Target, an XRE family transcriptional regulator from Enterococcus: MFNLLFTKKLRSKRSLEVREESKCKMVFDREKMLAHANEVLMSSLKGTELAKIMNMNVNQFYDYRNGSKKIEKARLETLIKFEKAYVYMLDKQKRTID

Starting binder, a nanobody: QVQLVESGGGLVQAGGSLRLSCAASGSTGSLVKAGWYRQAPGKERELVAAIVLGNGSAYYADSVKGRFTISRDNAKNTVYLQMNSLKPEDTAVYYCAALDGATEPLYWGQGTQVTVSS

Co-folded model of the target and the binder:
């Protein structure tokens, strides 16, 4: 995922217009980020562990997990924290299997 | 402590519909979210839809938006997945999952097979 975003920035042939759209589009692919956030919220990982990885207040995380806060209304900066948790979740699942 | 039992799977022609049910029993009072995952042969399990049990807010994977609807009946401790306009690509074992907000285990049902024929 990160490498795809990096690669898109390196394609200068699409010029300035694409670079600005790509930056907004790639950083703010909200539907994909929401999918990843929902997988994190539905995971069996402990909220105290996830909140620490995300640098998020633990009560804020649990508000998302129990539904008091609506993840679909979260700001981009919050969704970026969930992306970090998603990567952590994938890495932990990979290490547990291996 | 919580048992989830799926029902409603089966064989259906493309374009058809199925309704899956997931009944929860046991210590269900602290469940906060439920959802449906599916796993096709040779593929990783994917989250298809999820619902906040307290207020009914729903999430859908892009591949099923507009075709699938998740709902709940809290009085019956049951979650449903209405699947319309089914495609062969929807063929998978569908699993219900529910998250306990207090202790954080994710409970899983046994799975129900959905097969969509051309």
């Amino acid at each position: 995922m990160f490498n795809l975003l990096f690669t898109k920035k390196l394609r200068s042939k699409r010029s300035l217009e694409v670079r600005e759209e790509s930056k907004c589009k790639m950083v703010f692919d909200r539907e994909k980020m929401l999918a990843h956030a929902n997988e994190v919220l539905m995971s069996s990982l402990k909220g105290t562990e996830l909140a620490k990885i995300m640098n998020m207040n633990v009560n804020q995380f649990y508000d998302y997990r129990n539904g008091s806060k609506k993840i679909e209304k979260a700001r981009l900066e919050t969704l970026i924290k969930f992306e970090k948790a998603y990567v952590y979740m994938l890495d932990k699942q990979k290490r547990t299997i291996d | 402590q919580v048992q989830l039992v799926e029902s409603g799977g089966g064989l259906v022609q493309a374009g058809g519909s199925l309704r899956l049910s997931c009944a929860a029993s046991g210590s269900t009072g602290s469940l906060v979210k439920a959802g449906w995952y599916r796993q096709a042969p040779g593929k990783e399990r994917e989250l298809v839809a999820a619902i906040v049990l307290g207020n009914g807010s729903a999430y859908y994977a892009d591949s099923v938006k507009g075709r699938f609807t998740i709902s709940r009946d809290n009085a019956k401790n049951t979650v449903y997945l209405q699947m319309n306009s089914l495609k062969p690509e929807d063929t998978a074992v569908y699993y219900c999952a529910a998250l306990d907000g207090a202790t954080e285990p994710l409970y899983w049902g046994q799975g129900t097979q959905v097969t969509v024929s051309s």

The site spans helical target residues from E31 to M42, a loop from S43 to K46 with neighboring G47, and a mixed helix and loop region from Y62 to E72. Both chains are numbered sequentially, with no antibody scheme, and mutations always belong to the binder. All structures and binding effects here are computed, so experiments could show something different. Each trial is compared with the baseline, the best design up to that point.

Trial 1. Would the S57A/L106K variant bind the target more weakly than the starting design, or more strongly?

Prediction: Much more weakly, most likely. In CDR3, L106 rests against target M42 and S44, whereas lysine keeps only M42, perhaps because a charged tip suits this spot poorly. In CDR2, position 57 loses its faint touch on target K70. Binder K33 gains contact with target L41, but that does not compensate.

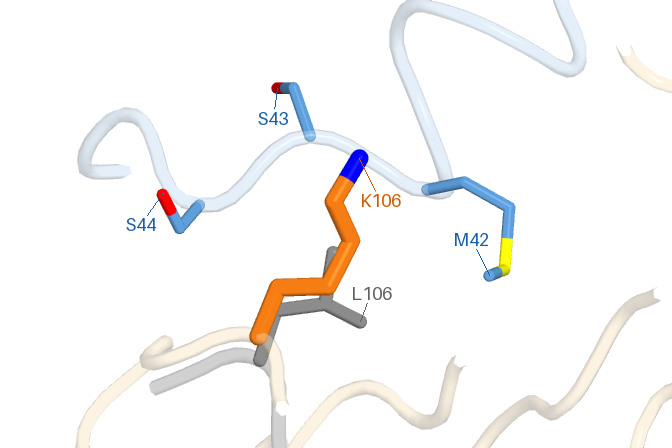
L106K beside target M42, S43 and S44, with the old side chain gray, the new one orange and target residues blue. Dashes in these pictures mark polar contacts in a single prediction; some don't hold up in repeat predictions, and the text doesn't count them.

Trial 2. Might V32D/Y59D/L106Y be expected to bind more poorly?

Prediction: Yes, far poorer binding is expected, and no reliable pose emerges. In the baseline, V32 in CDR1 lies against target N66, Y59 in CDR2 covers target A35 and N38, and L106 meets target M42. Putting carboxylates in place of packing side chains is a plausible cause, since burying charge is costly.

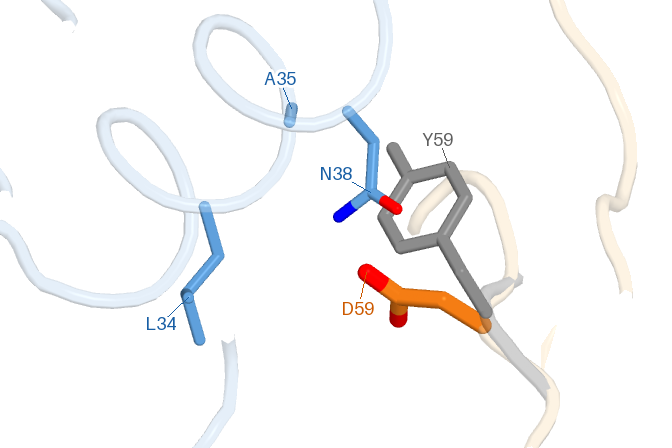
Y59D near target L34, A35 and N38, with the variant overlaid on the earlier pose.

Trial 3. If K33R/V52T/S57D went into the binder, would the complex be more or less stable?

Prediction: More stable. In CDR1, R33 keeps lysine's contacts with target M42 and R65, adds L41, and hydrogen bonds to the backbone of Y64 and R65. Arginine's guanidinium is well suited to backbone carbonyls. D57 forms a salt bridge with target K70, and binder N55 gains a bond to the target G67 backbone, although T52 in CDR2 only grazes G67, where valine packed. The three mutations share the credit and enter the baseline.

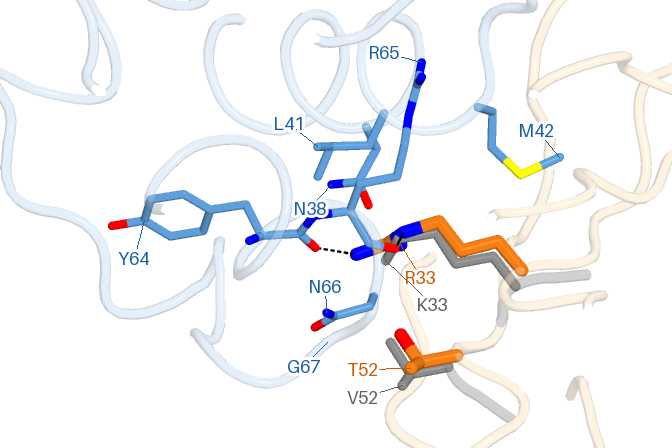
K33R and V52T with target L41, M42 and Y64 through G67.

Trial 4. Statement: R33Y/G35F/N55T would impair recognition of the target. True?

Prediction: True, recognition would be severely impaired, with no dependable pose. The mutations replace R33 and N55, which both bond to target backbone, and put a ring at G35 in CDR1, which just brushes target M42. Lost hydrogen bonds and crowding could both contribute.

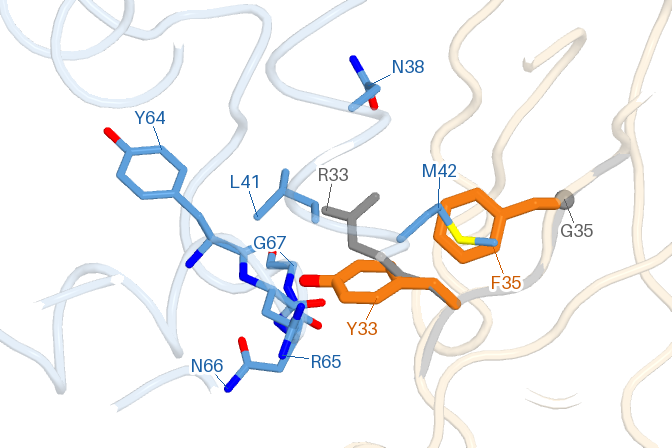
R33Y and G35F overlaid on the earlier pose, near target L41, M42, Y64 and R65.

Trial 5. Would V32I/G54K/D57N bind more weakly than the baseline, or more strongly?

Prediction: More strongly, most likely. The larger I32 reaches target R65 as well as N66, while binder R33 stops packing against R65. In CDR2, K54 hydrogen bonds to target S68, where glycine made no lasting contact. N57 trades the salt bridge with target K70 for a hydrogen bond to E72. The wider reach may explain the gain, and all three are carried forward.

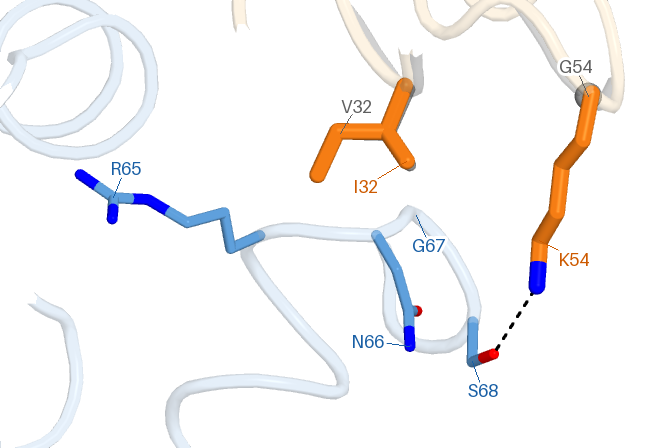
V32I and G54K beside target R65, N66, G67 and S68.

Trial 6. Might I32Y/R33K/L106Y be expected to bind more poorly?

Prediction: Yes, much poorer binding is expected. K33 still lies against target L41 and M42 but lacks arginine's bonds to the Y64 and R65 backbone, the likeliest loss. Y32 preserves isoleucine's contacts. Y106 and binder framework Y37 both gain bonds to the target M42 backbone, yet these do not rescue the variant.

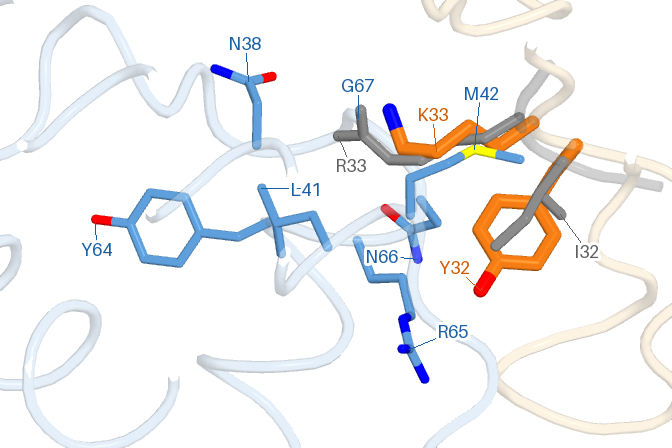
R33K and I32Y near target L41, M42, Y64, R65 and N66.

Trial 7. With N57D/L99F/E104Q, would the complex be more or less stable?

Prediction: Far less stable, and the binder cannot be placed with confidence. In the baseline, E104 in CDR3 forms a salt bridge with target R65, hydrogen bonds to Y62 and the G47 backbone, and lies against K46. Removing its charge is the leading suspect, though L99 in CDR3, against target R65, and N57, bonded to target E72, also change.

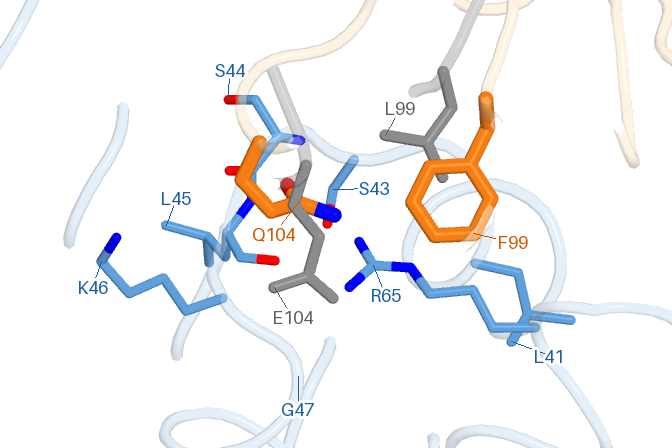
E104Q and L99F near target S44, K46, G47 and R65.

Trial 8. Statement: E104Q/L106A would impair recognition. True?

Prediction: True, recognition would be impaired. Glutamine is close to glutamate in size, yet the whole network with target K46, G47, Y62 and R65 gives way to a slight touch on S44. This suggests that the charge holds the network together. A106 also loses leucine's contact with target M42, so the cost may be shared.

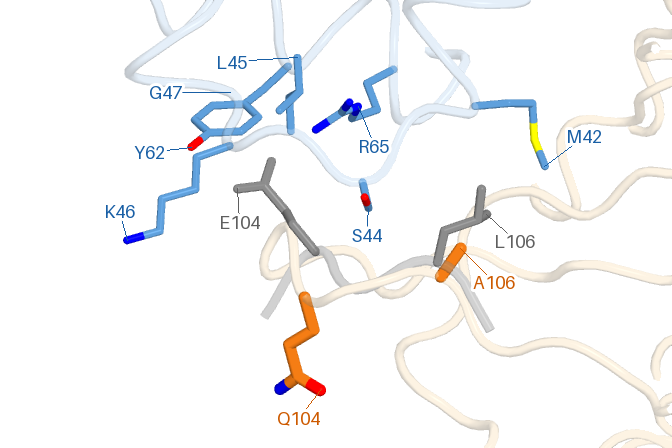
E104Q and L106A with target M42, S44, K46, G47, Y62 and R65.

Trial 9. Would A34I/K54R/L99Y bind more weakly, or more strongly?

Prediction: Much more weakly, most likely, and without a trustworthy pose. Every side chain grows: A34 in CDR1 had only skimmed target M42, K54 bonded to S68, and L99 lay against R65. Crowding is possible, but its source cannot be located.

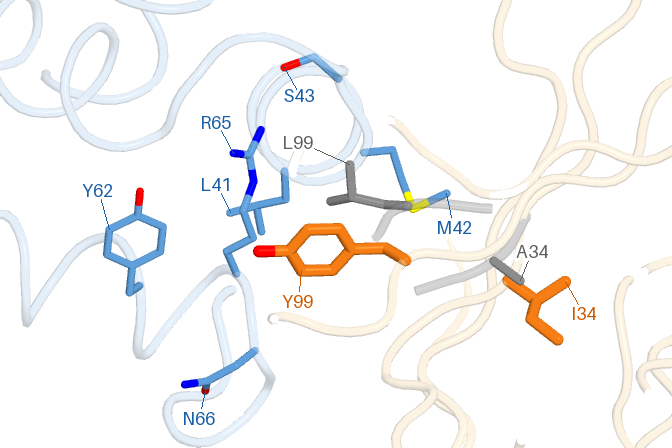
L99Y and A34I near target L41, M42, Y62 and R65.

Trial 10. Might G35T/Y59F/A97S be expected to bind more poorly?

Prediction: Yes, far poorer binding is expected. T35 now presses on target M42, F59 adds L34 to tyrosine's contacts, and S97 in CDR3 grazes M42 as alanine did. Elsewhere, binder L47 loses target N38, binder A50 loses target M42, and binder K54 loses its bond to target S68. A side chain at 35 may push the binder out of its fit.

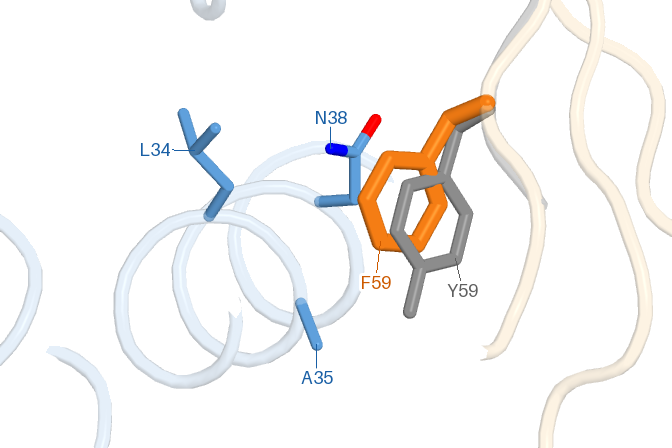
Y59F with target L34, A35 and N38, the old binder overlaid on the new pose.

Trial 11. If T52V/P105A went into the binder, would the complex be more or less stable?

Prediction: More stable. Restoring valine turns a glancing touch into packing against target G67, whose exposed backbone may favor a methyl over a hydroxyl. Position 105 in CDR3 makes no persistent target contact either way, so any effect is presumably indirect, perhaps through loop shape. Both mutations join the baseline.

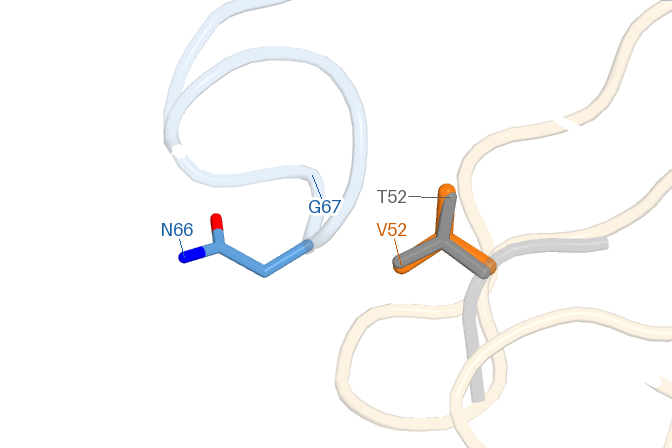
T52V beside target N66 and G67.

Trial 12. Statement: Y59F/L99F/L106N would impair recognition. True?

Prediction: Not true; recognition stays about steady, and the baseline is kept. F59 again adds target L34, F99 extends from R65 to M42 and S43, and N106 swaps packing on M42 for a bond to its backbone. Binder N55 loses its bond to target G67, so gains and losses may cancel. The tolerance of F59 and F99 here points to their companion mutations in trials 10 and 7.

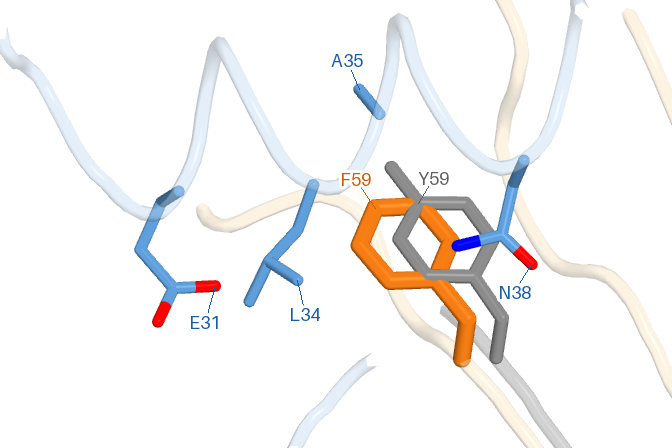
Y59F with target E31, L34, A35 and N38.

Trial 13. Would A34Y/G35I/E104W bind more weakly, or more strongly?

Prediction: Much more weakly, most likely; no convincing pose is found. Bulky residues replace the two small ones beside target M42, and tryptophan cannot reproduce glutamate's salt bridge with target R65. Either change could be enough.

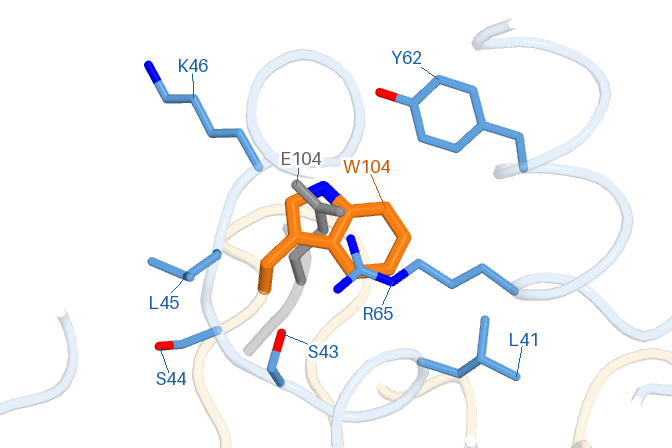
E104W near target S44, K46, Y62 and R65.

Trial 14. Might R33G/G35T/L106G be expected to bind more poorly?

Prediction: Yes, much poorer binding is expected. G33 gives up target L41 and the backbone bonds to Y64 and R65, while G106 leaves M42 and only brushes S44. T35, like glycine, scarcely meets M42, and binder V52 loses target G67. Stripping away the side chains around M42 probably leaves too little to hold it.

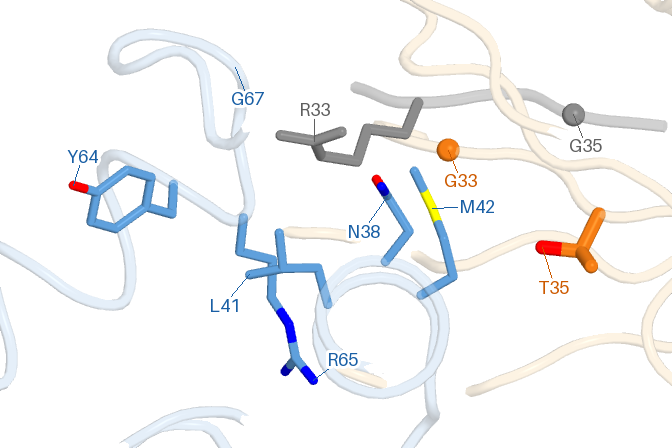
R33G and G35T near target L41, M42, Y64 and R65.

Trial 15. With R33Y/Y59E, would the complex be more or less stable?

Prediction: Far less stable, with the binding pose left uncertain. Tyrosine is unlikely to copy arginine's bonds to the target Y64 and R65 backbone. Glutamate replaces the ring over target A35 and N38 with a charge, on a helix already carrying acidic E31 and E39.

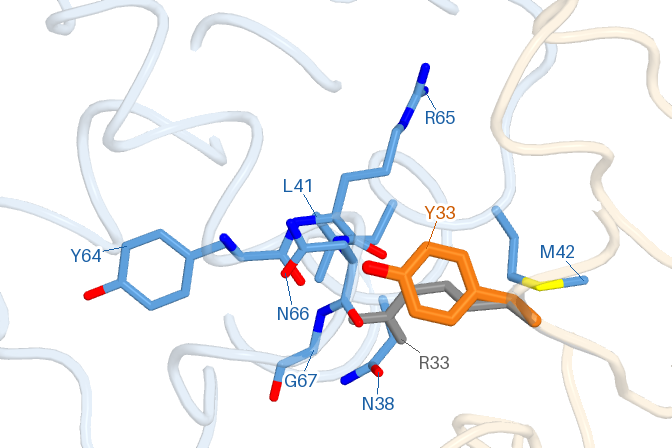
R33Y overlaid on the earlier pose, near target L41, M42, Y64 and R65.

Trial 16. Statement: A50V/L99Q/E104F would impair recognition. True?

Prediction: True, recognition would be greatly impaired. V50 in CDR2 makes fuller contact with target M42, and Q99 leaves R65 to bond with the backbone of L41, M42 and S43. However, F104 merely rests on target S44 and R65, without glutamate's salt bridge or hydrogen bonds. The new contacts apparently cannot replace that network.

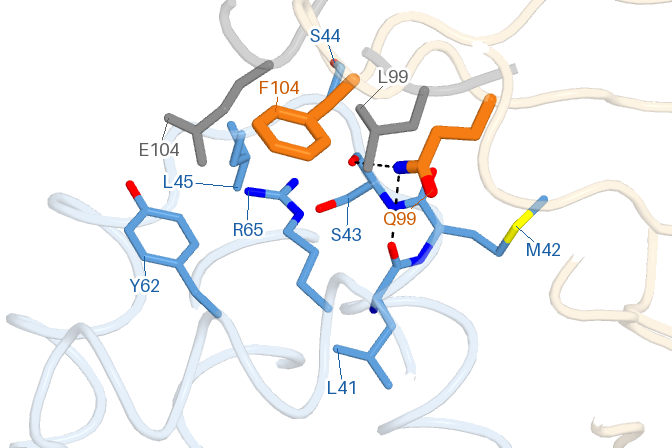
E104F and L99Q with target L41 through L45, Y62 and R65.

Trial 17. Would R33K/Y59A/L99M bind more weakly, or more strongly?

Prediction: Much more weakly, most likely. K33 keeps target M42 and a bond to the R65 backbone but loses L41 and Y64. A59 retains target N38 but no longer covers A35. M99 adds target M42 to its R65 contact, which seems too little to offset these losses.

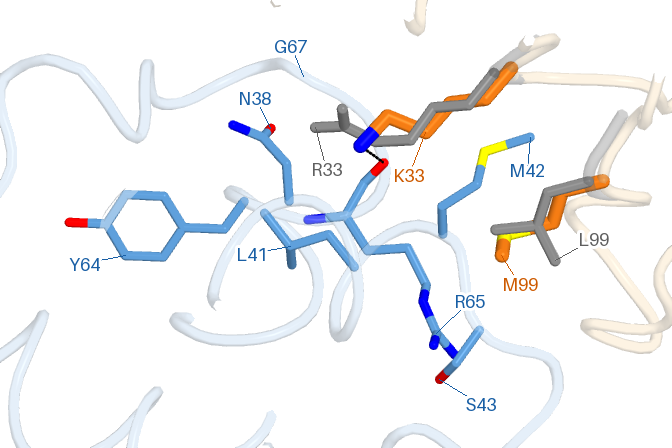
R33K and L99M near target L41, M42, Y64 and R65.

Trial 18. Might I32V/A34S/N57D be expected to bind more poorly?

Prediction: No; binding should be similar, and the baseline stands. V32 meets target N66 instead of R65, which binder R33 picks up, and S34 skims target M42 as alanine did. D57 exchanges the bond to target E72 for a salt bridge with K70, while binder N55 loses its bond to target G67. These look like roughly even trades.

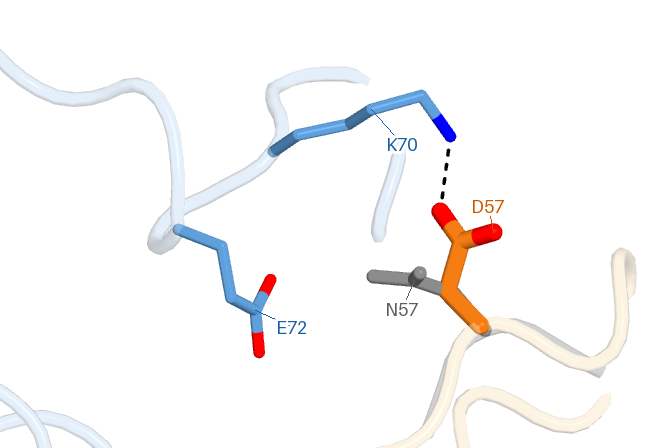
N57D beside target K70 and E72.

The best design overall comes from trial 11 and carries V32I/K33R/G54K/S57N/P105A. It is predicted to bind far better than the start, with a confidently modelled interface.

Final binder: QVQLVESGGGLVQAGGSLRLSCAASGSTGSLIRAGWYRQAPGKERELVAAIVLKNGNAYYADSVKGRFTISRDNAKNTVYLQMNSLKPEDTAVYYCAALDGATEALYWGQGTQVTVSS

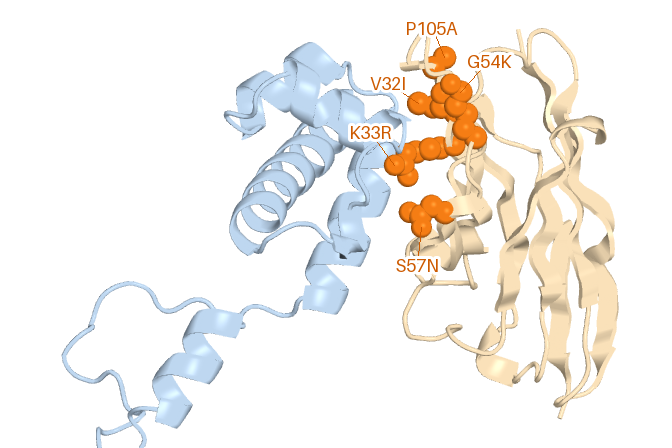
The final complex, with the target pale blue, the binder pale orange and side chains that differ from the start as orange spheres.

The predictions favor two polar anchors on the binder: arginine at 33, bonding to the backbone of target Y64 and R65, and glutamate at 104, engaging target R65, Y62 and G47. Every variant replacing either fares worse, though always alongside other mutations.

Around these, the models favor an aromatic ring at 59 over target A35 and N38, aliphatic residues at 32 and 52 against target R65 to G67, and leucine at framework position 47 against target N38 and E39. Leucines at 99 and 106 cover target R65 and M42, with phenylalanine and asparagine respectively tolerated in combination. Position 57 accepts asparagine or aspartate near target K70 and E72.

The predictions disfavor replacing G35, adding bulk at 34, putting an acid or alanine at 59, and shrinking 106 to alanine or glycine. Above all, they argue against trading either anchor for extra contacts elsewhere.